Side-chain swaps in a minibinder against a CENP-V/GFA domain-containing protein

The target is a CENP-V/GFA domain-containing protein from Xylariales.

Target sequence: MSVRTASCLCGSIKVEIRGDPFMKNLCHCSSCQKFTGAIFGSLAVYKSEQVTYMESEPSVLKTYIDTTPESGDVLKRSFCGKCGSPVKTQRGSTPENVVLPTGIIDGDKTAFKPQAEFFCRGKTDWVGNIENTKAFDTLPPSYPAV

Starting minibinder sequence: GQHPPPSNSEEHAKQTEEFMEEVEENYLEYFRELAREKIEARRAAEGKTKEAEIQKEVQAVVEKEEKKVARKKRERHREMRARLRQ

Computed backbone of the complex, before any changes:
């Protein structure tokens, strides 16, 4: 399998990523907007065994328990305690999956074109469409944590 | 005028299914690639005499994940049919 790296802004958190994500999507929900500090999240979903998080010193990786999702599920939002960069999200109901904001992944981002956009009912009106990307008002039926 | 007509729900369902199948294929391909790597690693360490045993073990893992995906696909199709009948 191919290997990629990711890092927070200051480099205190590094990530080793084995292989490809099984899903890539944008998310326009308010929680993703606030967590990423952007008008949408650009996300890649991996099995947890594909990613290894390395901290330059203990306890740099901080986690916020986000209970705002409409589904009633819990999101563990992790970020660098030194620079604030968001570095992963894990859903409580499917902890075997890890979501990375694609902005922290090093190198060429061509491979991370989204397959879908989620929560488009909250999409900012001046954000255009991405060619060949499926738009959902909220989530697809049977949203795959797979 | 009136509200714009609703989007083509049949076309939306088709596009949704295409997206879900793409995700399922990528998910299974991960396990297939892992299986290939495991076979190659065991061949390097243990030689050819155990290759059939390793392939059987790895194939069982792949089959387990295929059944899991198939079950979720059937569940999704049931939900989609129920929504179209509303």
């Amino acid at each position: 399998m191919s290997v990629r790296t990711a890092s927070c802004l200051c480099g205190s958190i590094k990530v080793e990523i084995r292989g490809d994500p099984f899903m890539k999507n944008l998310c326009h929900c308010s929680s993703c907007q606030k967590f990423t500090g952007a008008i949408f999240g650009s996300l890649a979903v991996y099995k947890s065994e594909q990613v290894t998080y390395m901290e330059s010193e203990p306890s740099v990786l901080k986690t916020y328990i986000d209970t705002t999702p409409e589904s009633g599920d819990v999101l563990k939002r992790s970020f660098c305690g030194k620079c604030g960069s968001p570095v992963k999200t894990q859903r409580g109901s499917t902890p075997e999956n890890v979501v990375l904001p694609t902005g922290i992944i090093d190198g060429d981002k061509t491979a991370f074109k989204p397959q879908a956009e989620f929560f488009c009912r909250g999409k900012t009106d001046w954000v255009g469409n991405i060619e060949n990307t499926k738009a959902f008002d909220t989530l697809p039926p049977s949203y795959p944590a797979v | 005028g009136q509200h714009p007509p609703p989007s083509n729900s049949e076309e939306h369902a088709k596009q949704t299914e295409e997206f879900m199948e793409e995700v399922e294929e990528n998910y299974l391909e991960y396990f297939r690639e892992l299986a290939r790597e495991k076979i190659e690693a065991r061949r390097a360490a243990e030689g050819k005499t155990k290759e059939a045993e390793i392939q059987k073990e790895v194939q069982a893992v792949v089959e387990k994940e295929e059944k899991k995906v198939a079950r979720k696909k059937r569940e999704r199709h049931r939900e989609m049919r129920a929504r179209l009948r509303q």

All structures and effects on binding described here are computed rather than measured.

Does Met20→Arg, in the binder's first helix, gain or lose affinity relative to the starting design? Neither, according to the prediction. The model cannot place the binder reliably with either the nonpolar methionine or the charged arginine, so there are no contacts to compare. The starting design remains the parent, meaning the best design so far, on which the next swap is made.

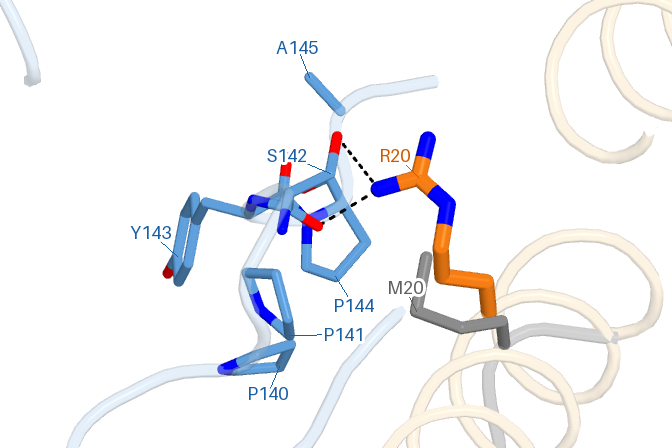
Met20→Arg with target residues Pro140 to Ala145, showing the old side chain in gray, the new one in orange and the target's residues in blue. These views use one predicted model apiece and draw its polar contacts as dashes; the text goes by what most predictions agree on, which may be fewer bonds.

Could Val23→Gly/Arg76→Ser weaken the interaction? Yes, it is predicted to, and the parent stays. Glycine removes a side chain from the first helix and tends to loosen helices, while serine removes a long, charged group from the second. Either might hurt, but neither design has a dependable bound position to show how.

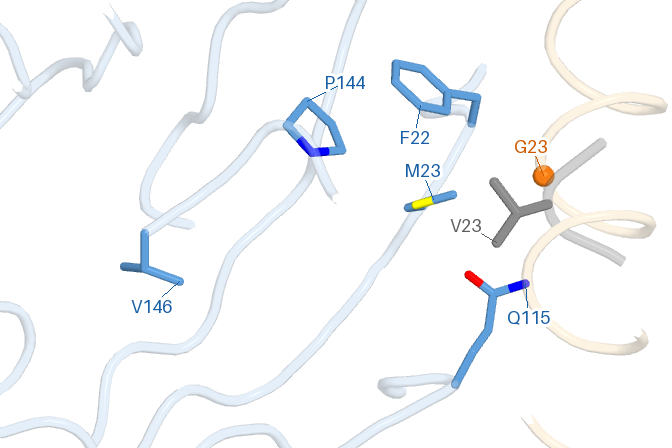
Val23→Gly with target residues Phe22, Met23, Gln115, Pro144 and Val146.

Would Met20→Gly/Arg76→Leu bind better or worse than the parent? Worse, the model suggests. Again a glycine enters the first helix as Arg76 leaves the second, and again the binder's placement is uncertain. A floppier helix and the missing arginine are both plausible causes, which these paired swaps cannot separate.

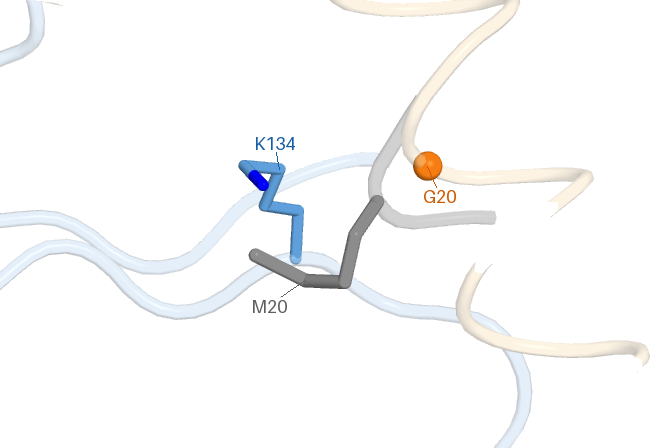
Met20→Gly with target Lys134, the old binder laid onto the new pose.

Is Thr16→Leu a gain, a loss or a wash? A predicted wash. Leucine gives the first helix more nonpolar surface and generally suits a helix better than threonine, yet the binder still finds no clear position on the target.

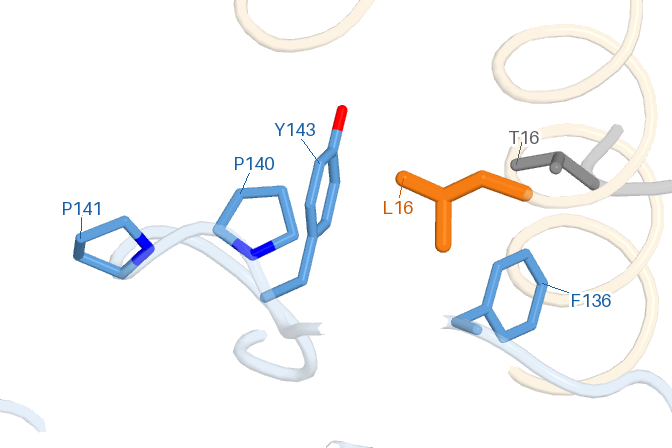
Thr16→Leu with target residues Phe136, Pro140, Pro141 and Tyr143.

How does Phe19→Asn affect the bound state? The modelled complex is destabilised. A large aromatic ring on the first helix becomes a small polar amide, which may remove surface that could be buried against the target. With both placements unreliable, contacts cannot confirm this, and the binder keeps Phe19.

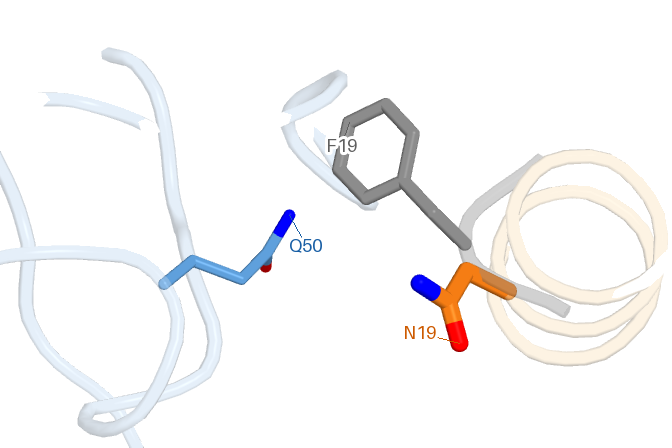
Phe19→Asn with target Gln50, the old binder laid onto the new pose.

Does Met20→Ser/Lys72→Ala gain or lose affinity? Predicted affinity stays about the same. One long side chain on each helix is shortened, and the binding arrangement remains unresolved. Neither Met20 nor Lys72 appears to be doing much for this parent.

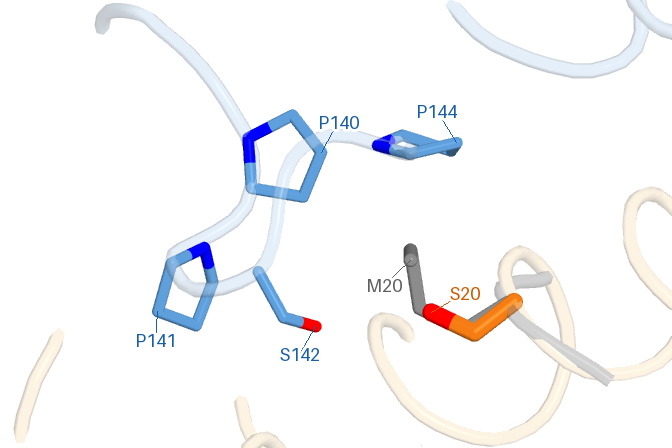
Met20→Ser with target residues Pro140, Pro141, Ser142 and Pro144.

Could Lys72→Met weaken the interaction? Unlikely; binding is expected to stay similar. Methionine keeps much of lysine's reach on the second helix but drops its charge. The model is still unsure where the binder sits, and the swap is not kept.

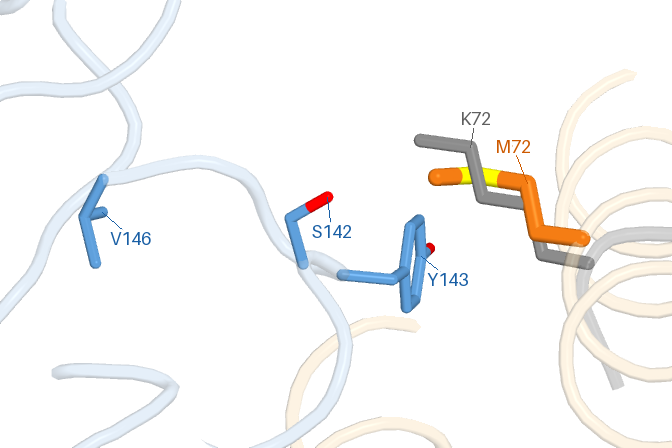
Lys72→Met with target residues Ser142, Tyr143 and Val146.

Would Asn26→Phe bind better or worse than the parent? It is predicted to bind worse. A bulky ring replaces a small amide on the first helix, and there are no trustworthy contacts to explain the decline. The starting design is still the parent.

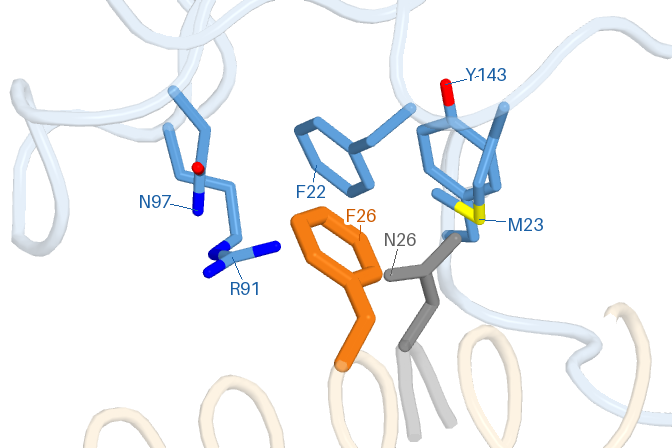
Asn26→Phe with target residues Phe22, Met23, Arg91, Asn97 and Tyr143, the old binder laid onto the new pose.

Is Tyr30→Gln a gain, a loss or a wash? A large predicted gain, and this design becomes the parent. With tyrosine at this first-helix position the binder has no settled placement, whereas with glutamine it docks in a defined way. Gln30 rests against target Asp20 and forms hydrogen bonds with that residue's backbone and with target Gln50. A flexible amide can both donate and accept hydrogen bonds, so it probably fits this polar patch in a way the larger, stiffer tyrosine cannot.

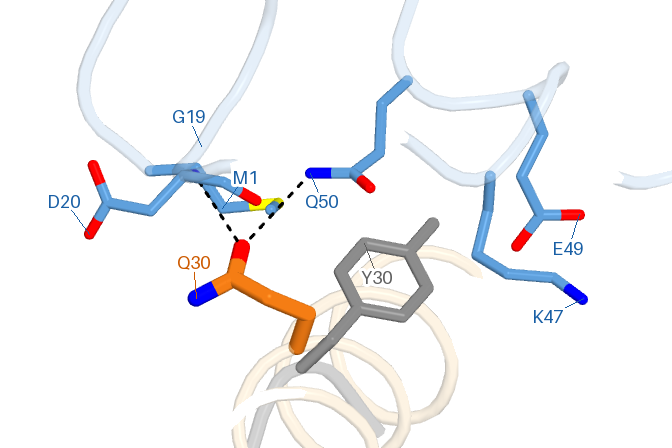
Tyr30→Gln with target residues Met1, Gly19, Asp20, Lys47, Glu49 and Gln50.

What does Thr16→Ile/Glu22→Leu, both in the first helix, do to the bound state? It is destabilised in the model, and neither swap is kept. Thr16 touches target Pro141, while Ile16 meets target Phe136 instead. Glu22 forms a hydrogen bond with target Gln115, which leucine can only lean against. The binder's His12 also leaves target Pro141, and its Gln15 loses both a contact with target Lys134 and a hydrogen bond to the backbone of target Ala135. The lost polar pairing may matter, but neither swap can be blamed alone.

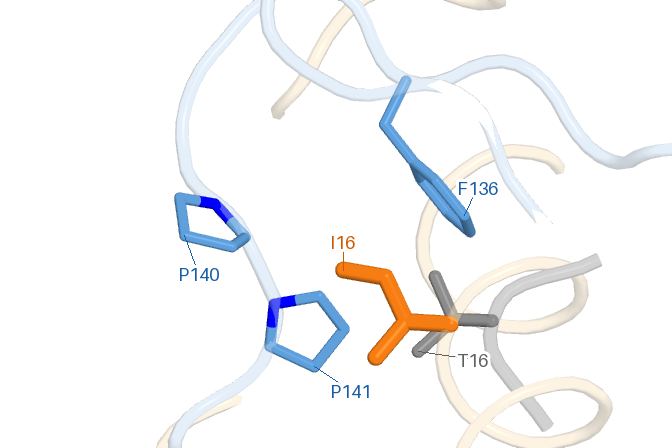
Thr16→Ile with target residues Phe136, Pro140 and Pro141.

Does Phe31→Ala gain or lose affinity relative to the parent? It gains predicted affinity and is carried forward. The first-helix phenylalanine makes no consistent contact with the target, yet the much smaller alanine sits against target Lys47. Elsewhere, the binder's Tyr27 gains a hydrogen bond to that lysine, its Gln30 packs against target Gln50, and its Lys68 forms a salt bridge with target Glu96. The likely reading is that removing the ring lets the two surfaces settle together more closely.

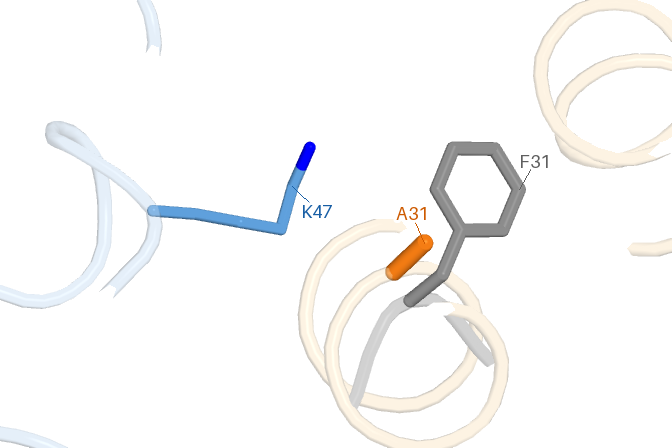
Phe31→Ala with target Lys47.

Could Lys38→Glu weaken the interaction? Probably not; computed binding is similar, and the parent stays. Reversing this charge on the first helix breaks a salt bridge with target Glu49 and leaves Glu38 without a regular partner. The binder's Gln2 and Pro4 also lose contacts, while its Thr16 reaches target Phe136, its Val23 meets target Phe22, and its Glu37 forms a hydrogen bond with the backbone of target Met1. These gains may offset the losses, or the salt bridge may simply be worth little.

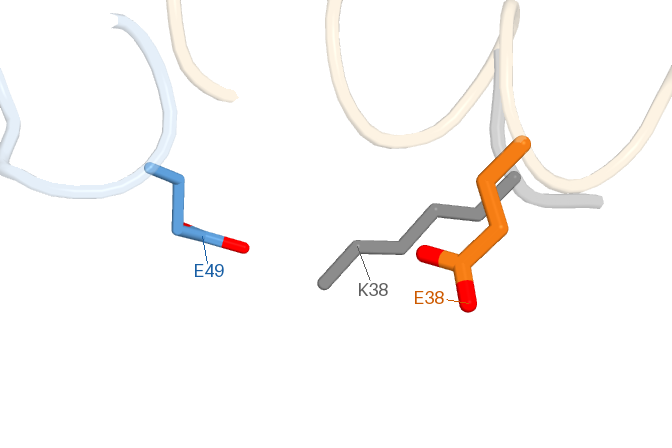
Lys38→Glu with target Glu49.

Would Gln15→Met/Gln30→Phe, both in the first helix, bind better or worse than the parent? Far worse, by prediction. Met15 keeps glutamine's packing against target Lys134 and Phe136 but gives up the hydrogen bond to the backbone of target Ala135. Phe30 only grazes target Met1 and Asp20, and its ring cannot make the hydrogen bonds to target Asp20 and Gln50. The binder's Pro4, Ala31 and Glu33 also lose touch with target Cys120, Lys47 and Met1, respectively. Position 30 is the likelier cause, since tyrosine also fares poorly there, though this design does not isolate it.

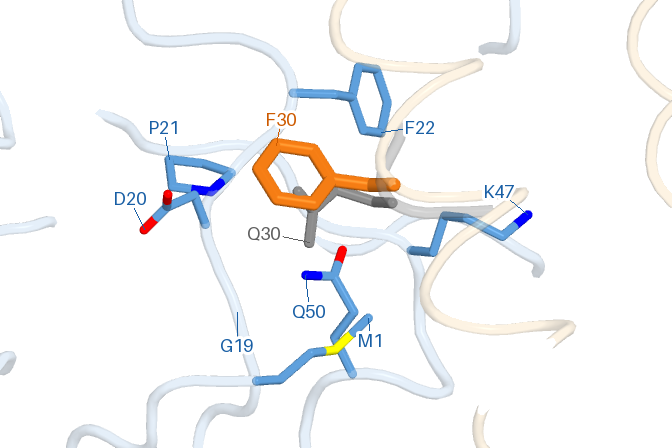
Gln30→Phe with target residues including Met1, Asp20, Lys47 and Gln50.

Is Leu34→Val a gain, a loss or a wash? The model calls it a wash, so leucine stays. From the first helix, Leu34 lies against target Met1, Lys47, Glu49 and Gln50. The shorter valine reaches only target Met1 and Glu49, which suggests that leucine's extra contacts add little.

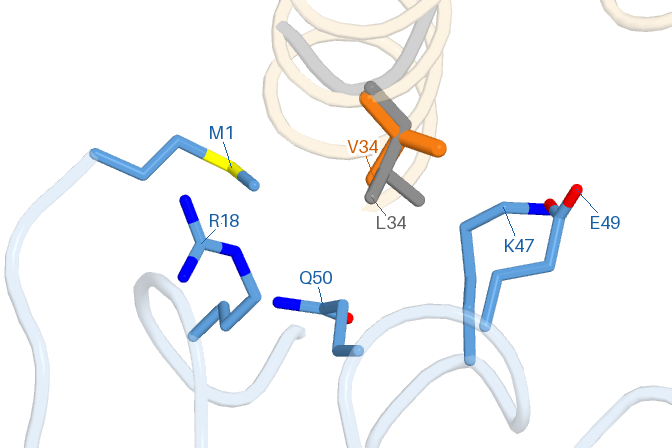
Leu34→Val with target residues Met1, Arg18, Lys47, Glu49 and Gln50.

How does Thr16→Leu/Leu34→Gln affect the bound state? Its predicted stability is about the same, and the parent stays. Position 16 trades target Pro141 for target Phe136 and Pro140, nonpolar partners suited to leucine. Gln34 loses target Lys47, keeps the other contacts of Leu34 and adds a hydrogen bond to the backbone of target Arg18. Among other shifts, the binder's His12 moves from target Pro141 to Phe136, and its Gln15 loses the hydrogen bond to target Ala135. The changes may balance out, so a new hydrogen bond need not mean a better design.

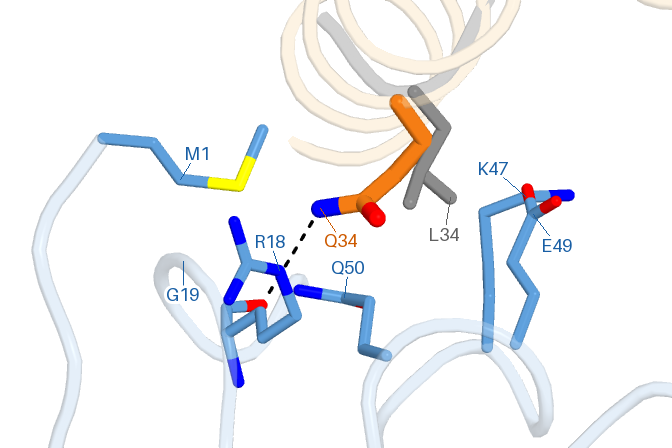
Leu34→Gln with target residues Met1, Arg18, Gly19, Lys47, Glu49 and Gln50.

Does Asn26→Thr gain or lose affinity? Neither is predicted, and asparagine stays. Both small polar side chains rest on target Phe22. The binder's Gln30 picks up target Gly19, while its Glu22 stops packing against target Gln115. Together with the poorer result for phenylalanine, albeit in an earlier parent, this suggests that position 26 suits a compact residue.

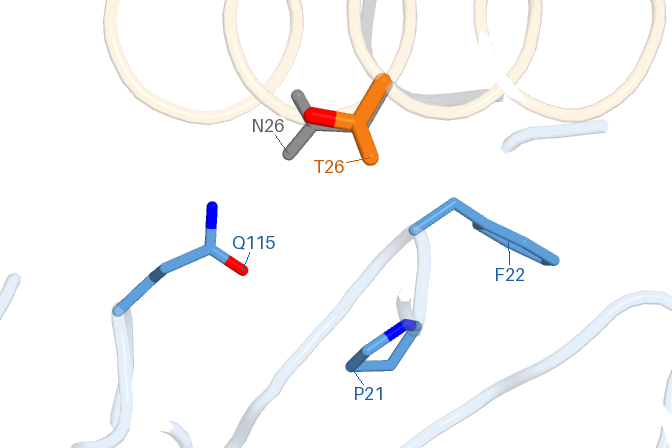
Asn26→Thr with target residues Pro21, Phe22 and Gln115.

Could Pro4→Ile/Gln15→Met weaken the interaction? Unlikely; it is predicted to strengthen it, and both swaps are kept. In the binder's opening loop, Ile4 touches the same target residues as proline: Cys120, Ala135, Phe136 and Asp137. Met15 keeps target Lys134 and Phe136 and replaces the hydrogen bond to target Ala135 with packing. The binder's Gln2 exchanges a hydrogen bond with target Asn129 for one with target Glu117. Its His12 and Val23 gain contacts with target Phe136 and Phe22, while its Glu18 and Glu22 lose some packing.

Better nonpolar coverage around target Ala135 and Phe136 may explain the gain, but neither swap can take the credit alone. Seeing Met15 in an improved design does strengthen the suspicion that Phe30 drives the large loss in Gln15→Met/Gln30→Phe.

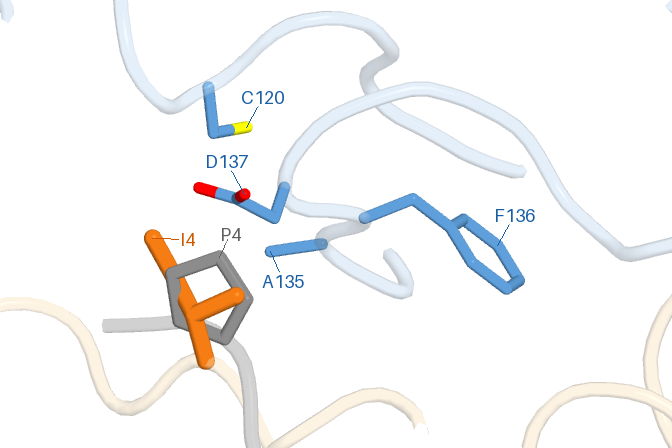
Pro4→Ile with target residues Cys120, Ala135, Phe136 and Asp137.

The best design overall carries Pro4→Ile/Gln15→Met/Tyr30→Gln/Phe31→Ala. Its interface is modelled with confidence, and it is predicted to bind far better than the start.

Final minibinder sequence: GQHIPPSNSEEHAKMTEEFMEEVEENYLEQARELAREKIEARRAAEGKTKEAEIQKEVQAVVEKEEKKVARKKRERHREMRARLRQ

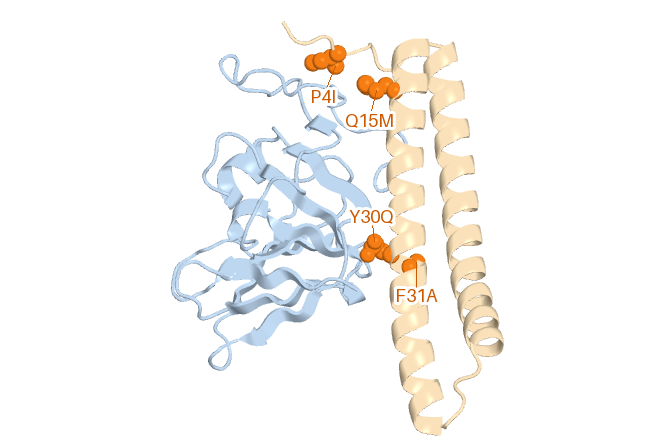
The whole final complex, with the target in pale blue, the binder in pale orange and the side chains that differ from the start as orange spheres.

The predictions favor, above all, glutamine at binder position 30, where it forms hydrogen bonds with the backbone of target Asp20 and with target Gln50. Next to it they favor a small residue at 31, which appears to make room for the binder's Tyr27 to engage target Lys47.

Further along the interface, they favor nonpolar packing. The binder's Ile4 and Met15, supported as a pair, cover target Lys134 to Asp137. Its Phe19 sits in a broad patch that includes target Met23, Phe118, Phe136 and Pro140, which may explain why asparagine does poorly there. The second helix, including Arg76, lies against target Pro141, and the binder's Glu22 keeps its hydrogen bond to target Gln115. There is more freedom at binder positions 34 and 38, and perhaps at 20 and 72, although those two are varied only in the uncertainly placed starting design.

The predictions argue against aromatic rings at binder positions 26, 30 and 31, and against a small polar residue at 19. With less certainty, because the swaps come in pairs, they also disfavor glycine in the first helix, the removal of Arg76, and isoleucine at 16 combined with leucine at 22.